# Fitting a helical minibinder to an acyl carrier protein

The surface this binder covers, on a Streptomyces acyl carrier protein, is a mostly helical patch where exposed aromatic side chains sit among polar and acidic ones.

Target sequence: MADAAASPLTPETVLAAVAESMNAEASAEFRLDTPIVVDSFALVWLQHLLEEKHDLVIDPQYADLQNFSTPQAIYDYIRAHHPDRTGTEAEPAPAAPREEFRATAH

Starting binder, 87 residues: SELRFLKALRKALYVIFENAENPEEIMSSLQRLLNAVKKRGDKELYEEFKEAFEEFFEEKNWDDEFFEEIKEEFSEIIDEAIEEAER

The predicted pose of the binder on its target:
């Protein structure tokens, strides 16, 4: 489903969501490279914020969570699993015309 | 939507008690939950949680039964709000 009103997620939008999930919005020191430990509460809240504000559902596995070491790393996870939601080029282009290879011998 | 927020709040509440290793983690996480309700701007829900939290904060004996009571009270507040939202 292409909700064109949904802006692509950027590192900054992910940073904001992570900061909110960790109650760190007021900290000017909370940046994309800030080392973090995402506990279970923060994960639940991050998932909620992404779904509510960005219409994005994530379901990270245990292996993925081990790489949630900075907000940048979380953005990288989202880009890897939802490339259509993170790139300025993620919108599918119309398929180039191509001939049908249908043998209609008749 | 308010229902999606409330369900996330309920899940967060259960996670707090499922994963906490000590009373300080529970209290800290409950404060984070209260802050999330405050930021949402639902003043009525916030006041219910705040009143419940203050009542339990006055309790002198933070044992397992005390935290089970907090969990039940917060769960009731959320479940009632969910029922209202589903109506």
């Amino acid at each position: 489903m292409a909700d064109a009103a949904a802006s692509p997620l950027t590192p900054e939008t992910v940073l904001a969501a992570v900061a909110e999930s960790m109650n760190a919005e007021a900290s000017a020191e909370f940046r994309l490279d800030t080392p973090i430990v995402v506990d279970s509460f923060a994960l639940v809240w991050l998932q909620h914020l992404l779904e509510e504000k960005h219409d994005l559902v994530i379901d990270p596995q245990y292996a993925d969570l081990q790489n949630f070491s900075t907000p940048q790393a979380i953005y990288d996870y989202i880009r890897a699993h939802h490339p259509d939601r993170t790139g300025t080029e993620a919108e599918p282009a119309p398929a180039a015309p191509r001939e049908e290879f249908r043998a209609t011998a008749h | 939507s308010e229902l999606r927020f409330l369900k996330a709040l309920r899940k967060a509440l259960y996670v707090i008690f499922e994963n906490a290793e000590n009373p300080e983690e529970i209290m800290s996480s409950l404060q984070r939950l209260l802050n999330a309700v405050k930021k949402r701007g639902d003043k009525e829900l916030y006041e219910e949680f705040k009143e419940a939290f203050e009542e339990f904060f006055e309790e002198k004996n933070w044992d397992d039964e005390f935290f089970e009571e907090i969990k039940e009270e917060f769960s009731e507040i959320i479940d009632e709000a969910i029922e209202e939202a589903e109506r």

At the outset, the binder's first helix lies along the target's S40, F41, V44, W45 and H48. Its second helix also touches F41 and W45, and makes polar contacts with the target's N23, E25, D39 and E52.

All structures and outcomes here are computed, and none has been measured. Each mutant carries substitutions in the binder and is compared with the parent sequence, the best design up to that point.

## 1. R32Q and E76A

Would a mutant with R32Q and E76A be expected to lose grip on the target? Yes, its predicted grip loosens, and it has no reliable docked position. In the parent, R32 on helix 2 forms a salt bridge with the target's D39 and rests against F41, while E76 on helix 4 makes no lasting contact. Glutamine gives up the charge that bridge needs, but either substitution could be responsible. Neither is kept.

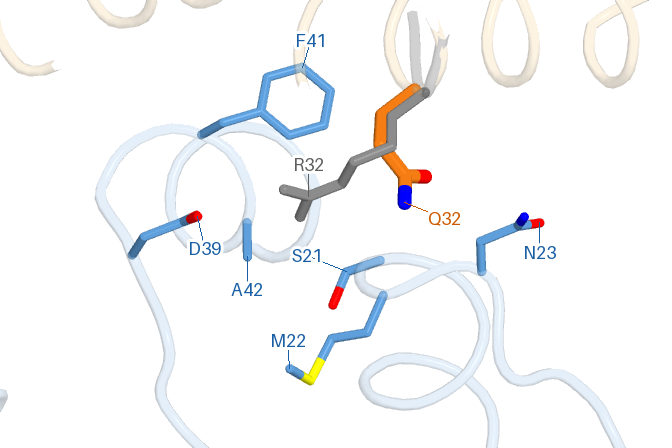
R32Q near the target's N23, D39 and F41, with the old side chain gray, the new one orange and target residues blue. Throughout, dashed lines are the polar contacts of just the one model drawn; only those that persist from model to model count as bonds in the text.

## 2. A12V, L33F and R40I

Would A12V, L33F and R40I make the binder bind less well? Yes, far less well in the prediction, which finds no convincing pose. The binder's A12 sits against the target's F41, and L33 grazes the same ring, so larger residues may crowd it. Isoleucine also cannot replace the salt bridge from the binder's R40 to the target's E52. The parent stays.

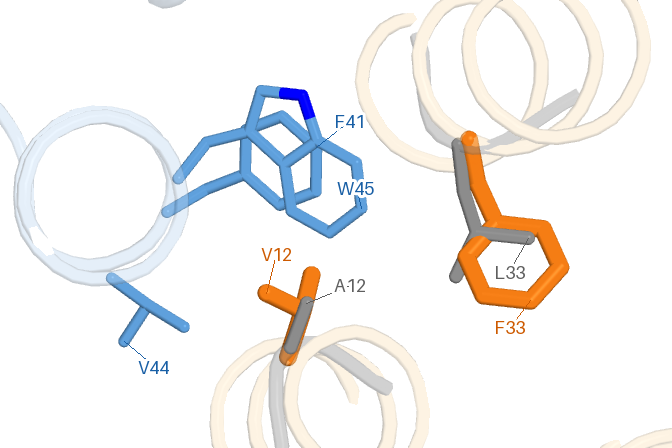
A12V and L33F overlaid on the parent's pose, beside the target's F41, V44 and W45.

## 3. A12G and V15A

Do A12G and V15A leave predicted binding better or worse? Better, and both carry forward. These helix 1 side chains shrink: G12 only brushes the target's F41 and V44, and A15 keeps its contact with S40 but leaves V44.

Elsewhere, the binder's R32 gains a hydrogen bond to the backbone of the target's M22, and N35 settles against the target's N23. The binder's R4 loses its hydrogen bond to the target's E51 backbone, and F5 leaves the target's H48. Less bulk may let the helices seat differently, outweighing glycine's usual cost to a helix.

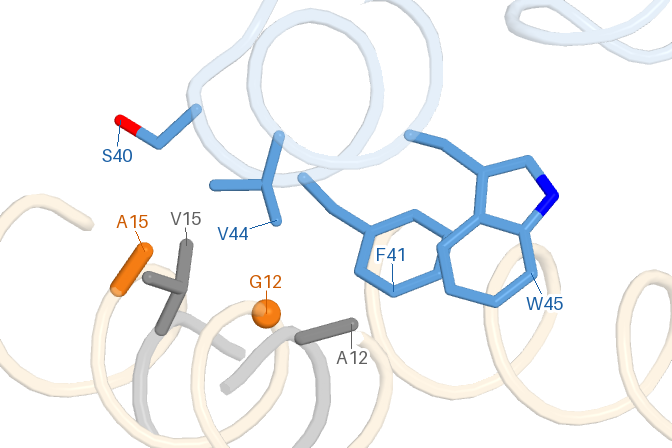
A12G and V15A facing the target's S40, F41, V44 and W45.

## 4. S29G and A36Q

Do S29G and A36Q bring about stronger binding? Yes, binding is predicted to strengthen, and this mutant becomes the parent. On helix 2, Q36 keeps alanine's packing against the target's F41 and W45 and adds hydrogen bonds to N23, W45 and the E20 backbone. Glutamine suits this boundary between aromatic and polar surface because its amide can both donate and accept.

The binder's K39 trades packing on the target's E20 for hydrogen bonds to that residue's backbone and to N23. Position 29 only skims the target before and after. Q36 is the likelier cause, though it is not tested alone.

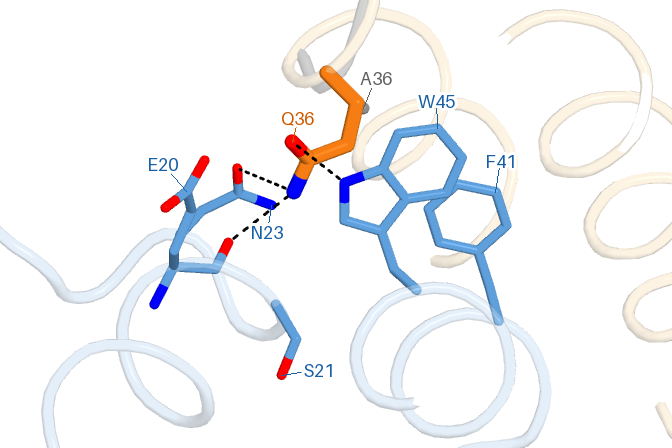
A36Q among the target's E20, N23, F41 and W45.

## 5. S1V and A8S

Does the mutant with S1V and A8S outperform the parent? No, it underperforms in the prediction and is dropped. The backbone hydrogen bond from the binder's S1 to the target's E52 disappears. On helix 1, S8 keeps alanine's packing against the target's W45 and H48 and adds a hydrogen bond to H48.

The binder's R4 also meets H48, and its R40 bridges to E52, but its E2 now lies near that same acidic residue. Charge repulsion, or the cost of burying a hydroxyl, may outweigh the gains.

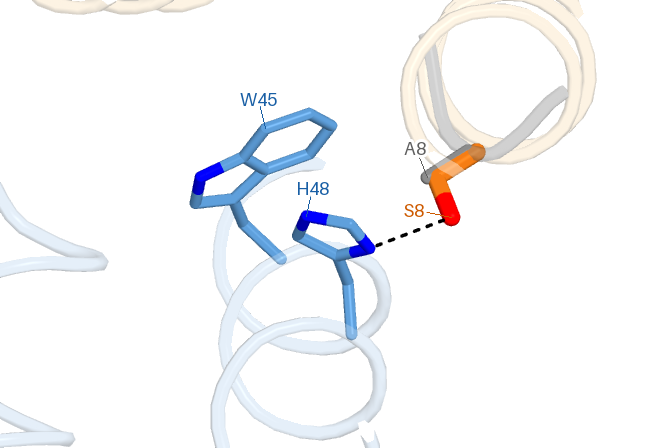
A8S beside the target's W45 and H48.

## 6. F5L and R40S

Are F5L and R40S favourable or unfavourable for binding? Neither: the computed effect looks neutral, so the parent stays. Leucine at position 5 packs against the target's W45 as phenylalanine does, suggesting that an aromatic ring is optional. The binder's R40 has no stable contact in this parent, and serine makes none either.

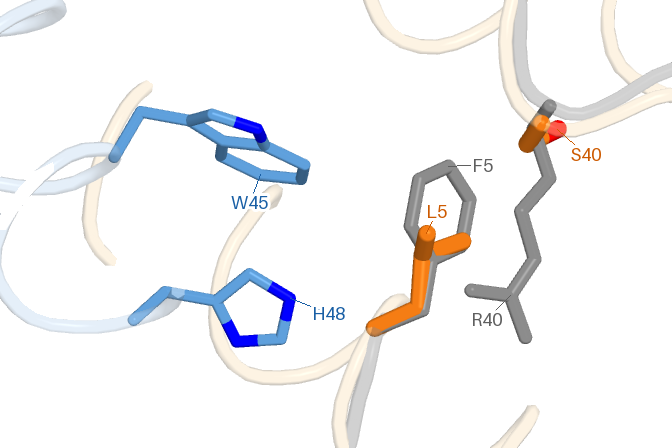
F5L and R40S near the target's W45 and H48, with the parent overlaid on the mutant's pose.

## 7. A8K, R32Y and L33Y

With A8K, R32Y and L33Y, would the binder lose its hold? Yes, its predicted hold is much looser, with no dependable pose, and the set is discarded. The binder's A8 nestles against the target's W45 and H48, where lysine may not fit. The tyrosines put large rings where R32 and L33 meet the target's F41, and remove the charge that pairs with its D39. Crowding is plausible at several places.

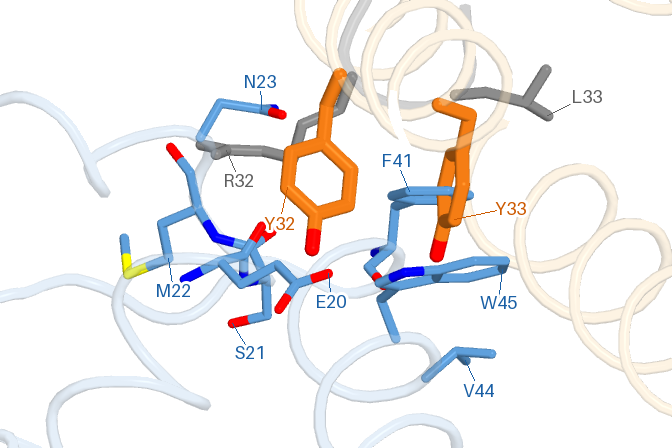
R32Y and L33Y overlaid on the parent's pose, near the target's M22, F41 and W45.

## 8. A15E and R32F

Would the A15E and R32F mutant bind less well than the parent? Yes, much less well by prediction, and its placement is uncertain. Glutamate brings bulk and charge to the small contact with the target's S40. Phenylalanine cannot reproduce R32's hydrogen bond to the target's M22 backbone or its salt bridge to D39. Either could matter, and neither is kept.

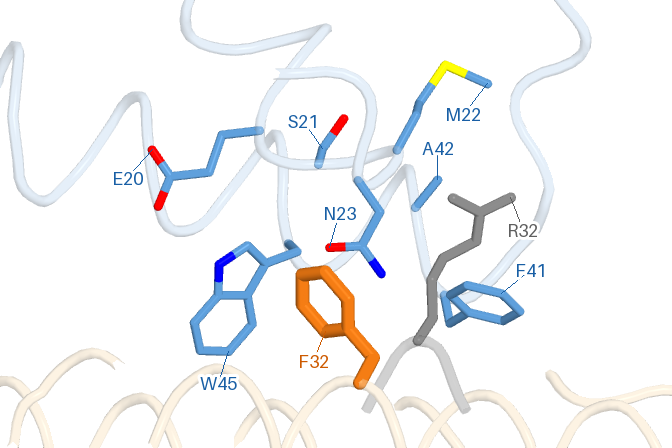
R32F near the target's M22, N23, F41 and A42.

## 9. R32Q, N35A and A52I

Is predicted binding better or worse with R32Q, N35A and A52I? Better, and all three enter the parent sequence. The binder's Q32 gives up the target's D39, M22 and A42, but stays against F41 and hydrogen-bonds to N23. Binder position 35 barely reaches N23 with either side chain, and position 52, on helix 3, has no regular target contact.

R32Q also appears in the first mutant, which fares worse, so the D39 salt bridge alone cannot explain both results. The surrounding sequence, now including Q36, or the accompanying substitutions may make the difference.

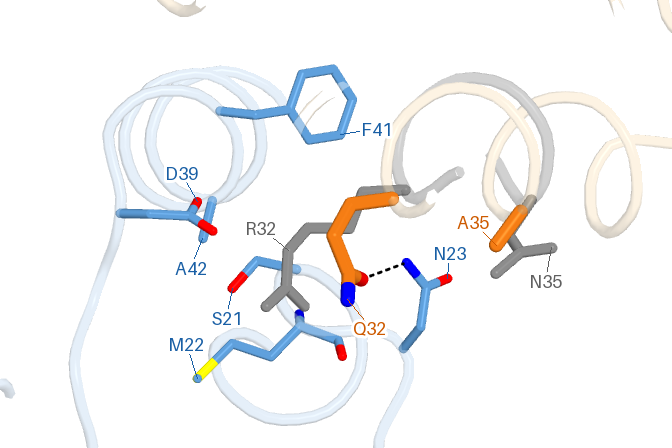
R32Q and N35A near the target's M22, N23, D39 and F41.

## 10. N19D and E65R

Do N19D and E65R strengthen binding? No, predicted binding roughly matches the parent's, which is retained. On helix 1, D19 keeps asparagine's contact with the target's S40 and adds a hydrogen bond, perhaps too exposed to water to count for much. Position 65, on helix 4, stays out of steady contact.

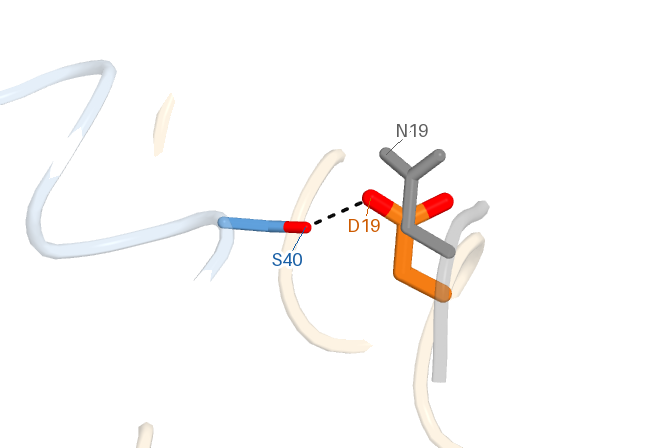
N19D beside the target's S40.

## 11. L9H and K39E

Does a mutant carrying L9H and K39E outperform the parent? No, it is predicted to fall far short, without a trustworthy pose. Histidine puts a polar ring where the binder's L9 lies against the target's W45. The binder's K39 forms a salt bridge with the target's E25 and hydrogen-bonds to N23 and the E20 backbone, so glutamate probably turns attraction into repulsion. Both are left behind.

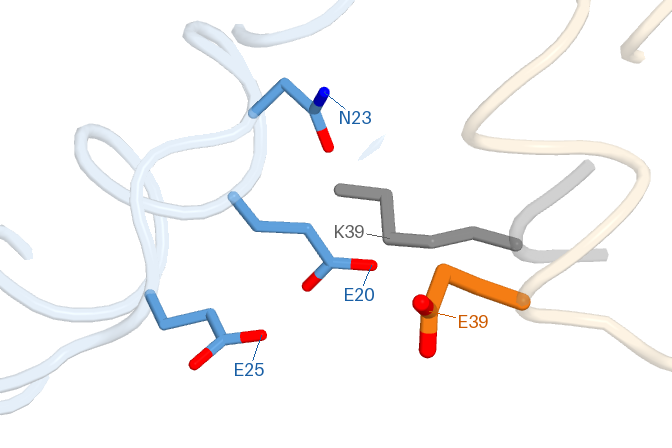
K39E facing the target's E20, N23 and E25.

## 12. Y14S, K38E and F49L

Are Y14S, K38E and F49L favourable or unfavourable? They look neutral in the prediction and are not adopted. These positions, on helices 1, 2 and 3, make no persistent target contact before or after. That may explain why a charge reversal is tolerated at 38, right beside K39.

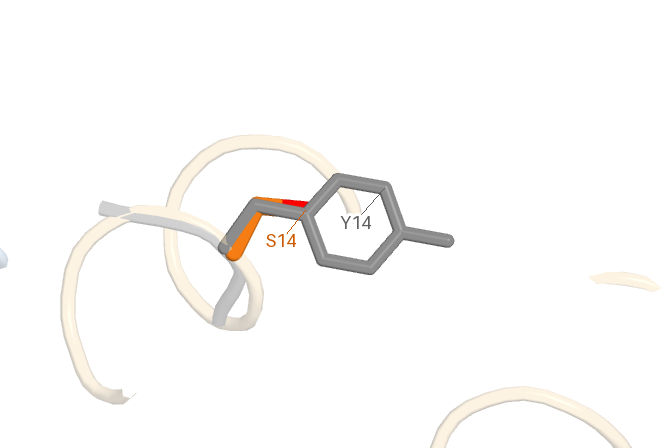
Y14S, with no target residue close enough to be drawn.

## 13. L9P and A15S

Would L9P and A15S loosen the binder's grip? Yes, the modelled grip loosens greatly, and no clear pose emerges. Proline removes leucine's packing against the target's W45 and, lacking a backbone NH, probably disrupts helix 1. Serine beside the target's S40 seems milder, but its effect cannot be separated. The parent stands.

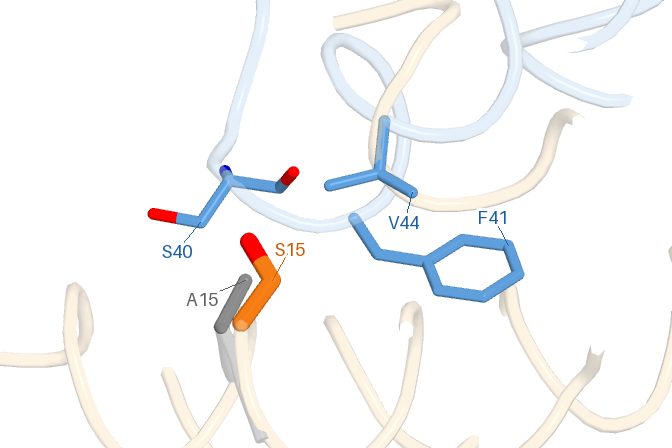
A15S overlaid on the parent's pose, near the target's S40, F41 and V44.

## 14. Q32R and Q36K

Would Q32R and Q36K make the binder bind less well? Yes, predicted binding is far weaker, and both are rejected. R32 regains its salt bridge to the target's D39 but loses glutamine's bond to N23. K36 keeps most of Q36's contacts, except the hydrogen bond to the target's W45, whose ring NH needs an acceptor that lysine lacks.

The binder's K39 swaps its hydrogen bonds to the target's N23 and E20 backbone for a salt bridge with E20, and R4 packs against the target's E52. The neutral hydrogen-bond network appears to be worth more than the new charge pairs.

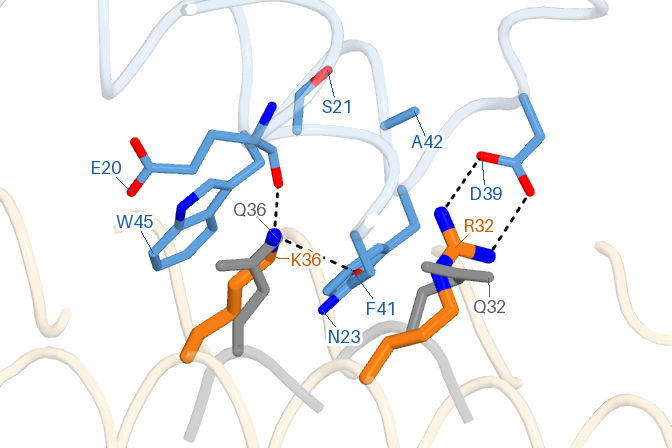
Q32R and Q36K among the target's E20, N23, D39, F41 and W45.

## 15. L33Q and Q36E

Do L33Q and Q36E leave binding better or worse? Far worse, according to a prediction that cannot place the binder with confidence. Glutamine makes the contact with the target's F41 more polar. Glutamate at 36 has nearly glutamine's shape, but cannot donate a hydrogen bond to the target's E20 backbone and brings negative charge to an acidic area. Neither carries forward.

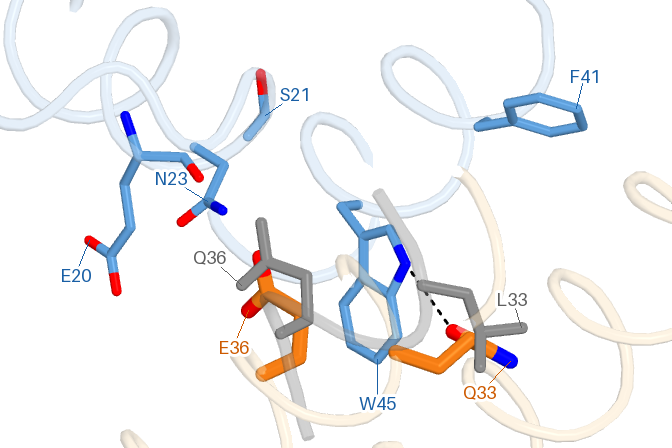
L33Q and Q36E near the target's E20, N23, F41 and W45.

## 16. S1F and L9R

Do S1F and L9R bring about stronger binding? No, predicted binding weakens sharply, leaving no credible pose, and the parent is kept. The binder's S1 bonds to the target's E52 through its backbone, while L9 packs against W45. Every mutant replacing L9 fares much worse, suggesting a need for a hydrophobic, helix-friendly residue, although each has another substitution too.

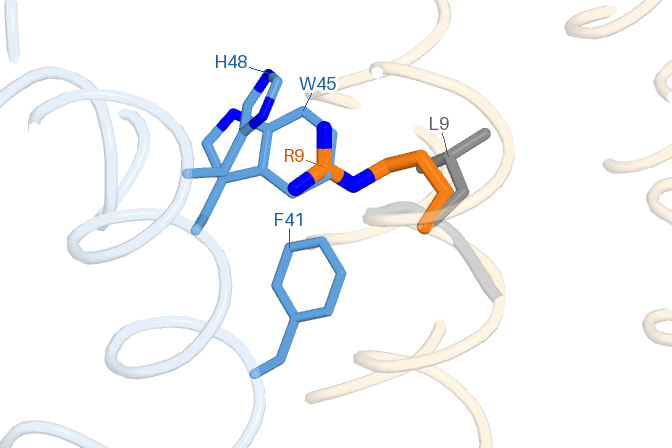
L9R overlaid on the parent's pose, beside the target's F41, W45 and H48.

## What this target asks of a binder

The best design is mutant 9, combining A12G, V15A, S29G, R32Q, N35A, A36Q and A52I. It has a confidently modelled interface and is predicted to bind far better than the start.

Final sequence: SELRFLKALRKGLYAIFENAENPEEIMSGLQQLLAQVKKRGDKELYEEFKEIFEEFFEEKNWDDEFFEEIKEEFSEIIDEAIEEAER

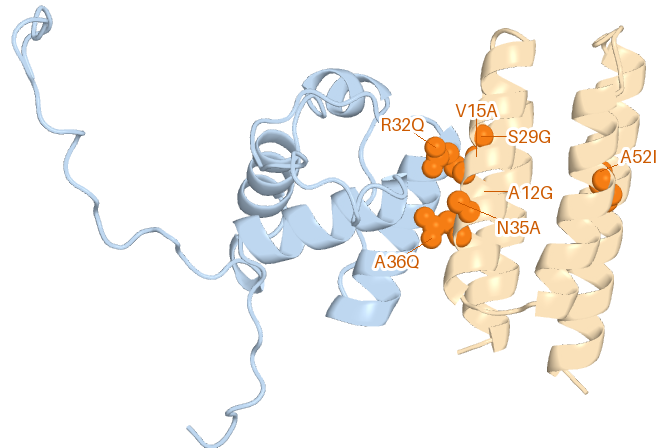
The final complex, with the target pale blue, the binder pale orange and side chains that differ from the start as orange spheres.

Since substitutions come in groups, preferences at single positions are inferences. The predictions favor hydrophobic cover for the target's aromatic rings: L9 and either phenylalanine or leucine at 5 against W45, and I16 and L33 against F41. They favor small residues at binder positions 8, 12 and 15, where helix 1 runs close to the target.

On helix 2, they favor Q36 and, in its company, Q32, both packing against the target's F41 and bonding to N23. The binder's K39 supplies positive charge for the target's E25, while R4 pairs with E52 at the other end.

They disfavor polar residues or proline at 9, aromatic bulk at 32 and 33, either charge at 36 and an acid at 39. Room for the target's rings and well-placed amides appear to matter more than extra salt bridges.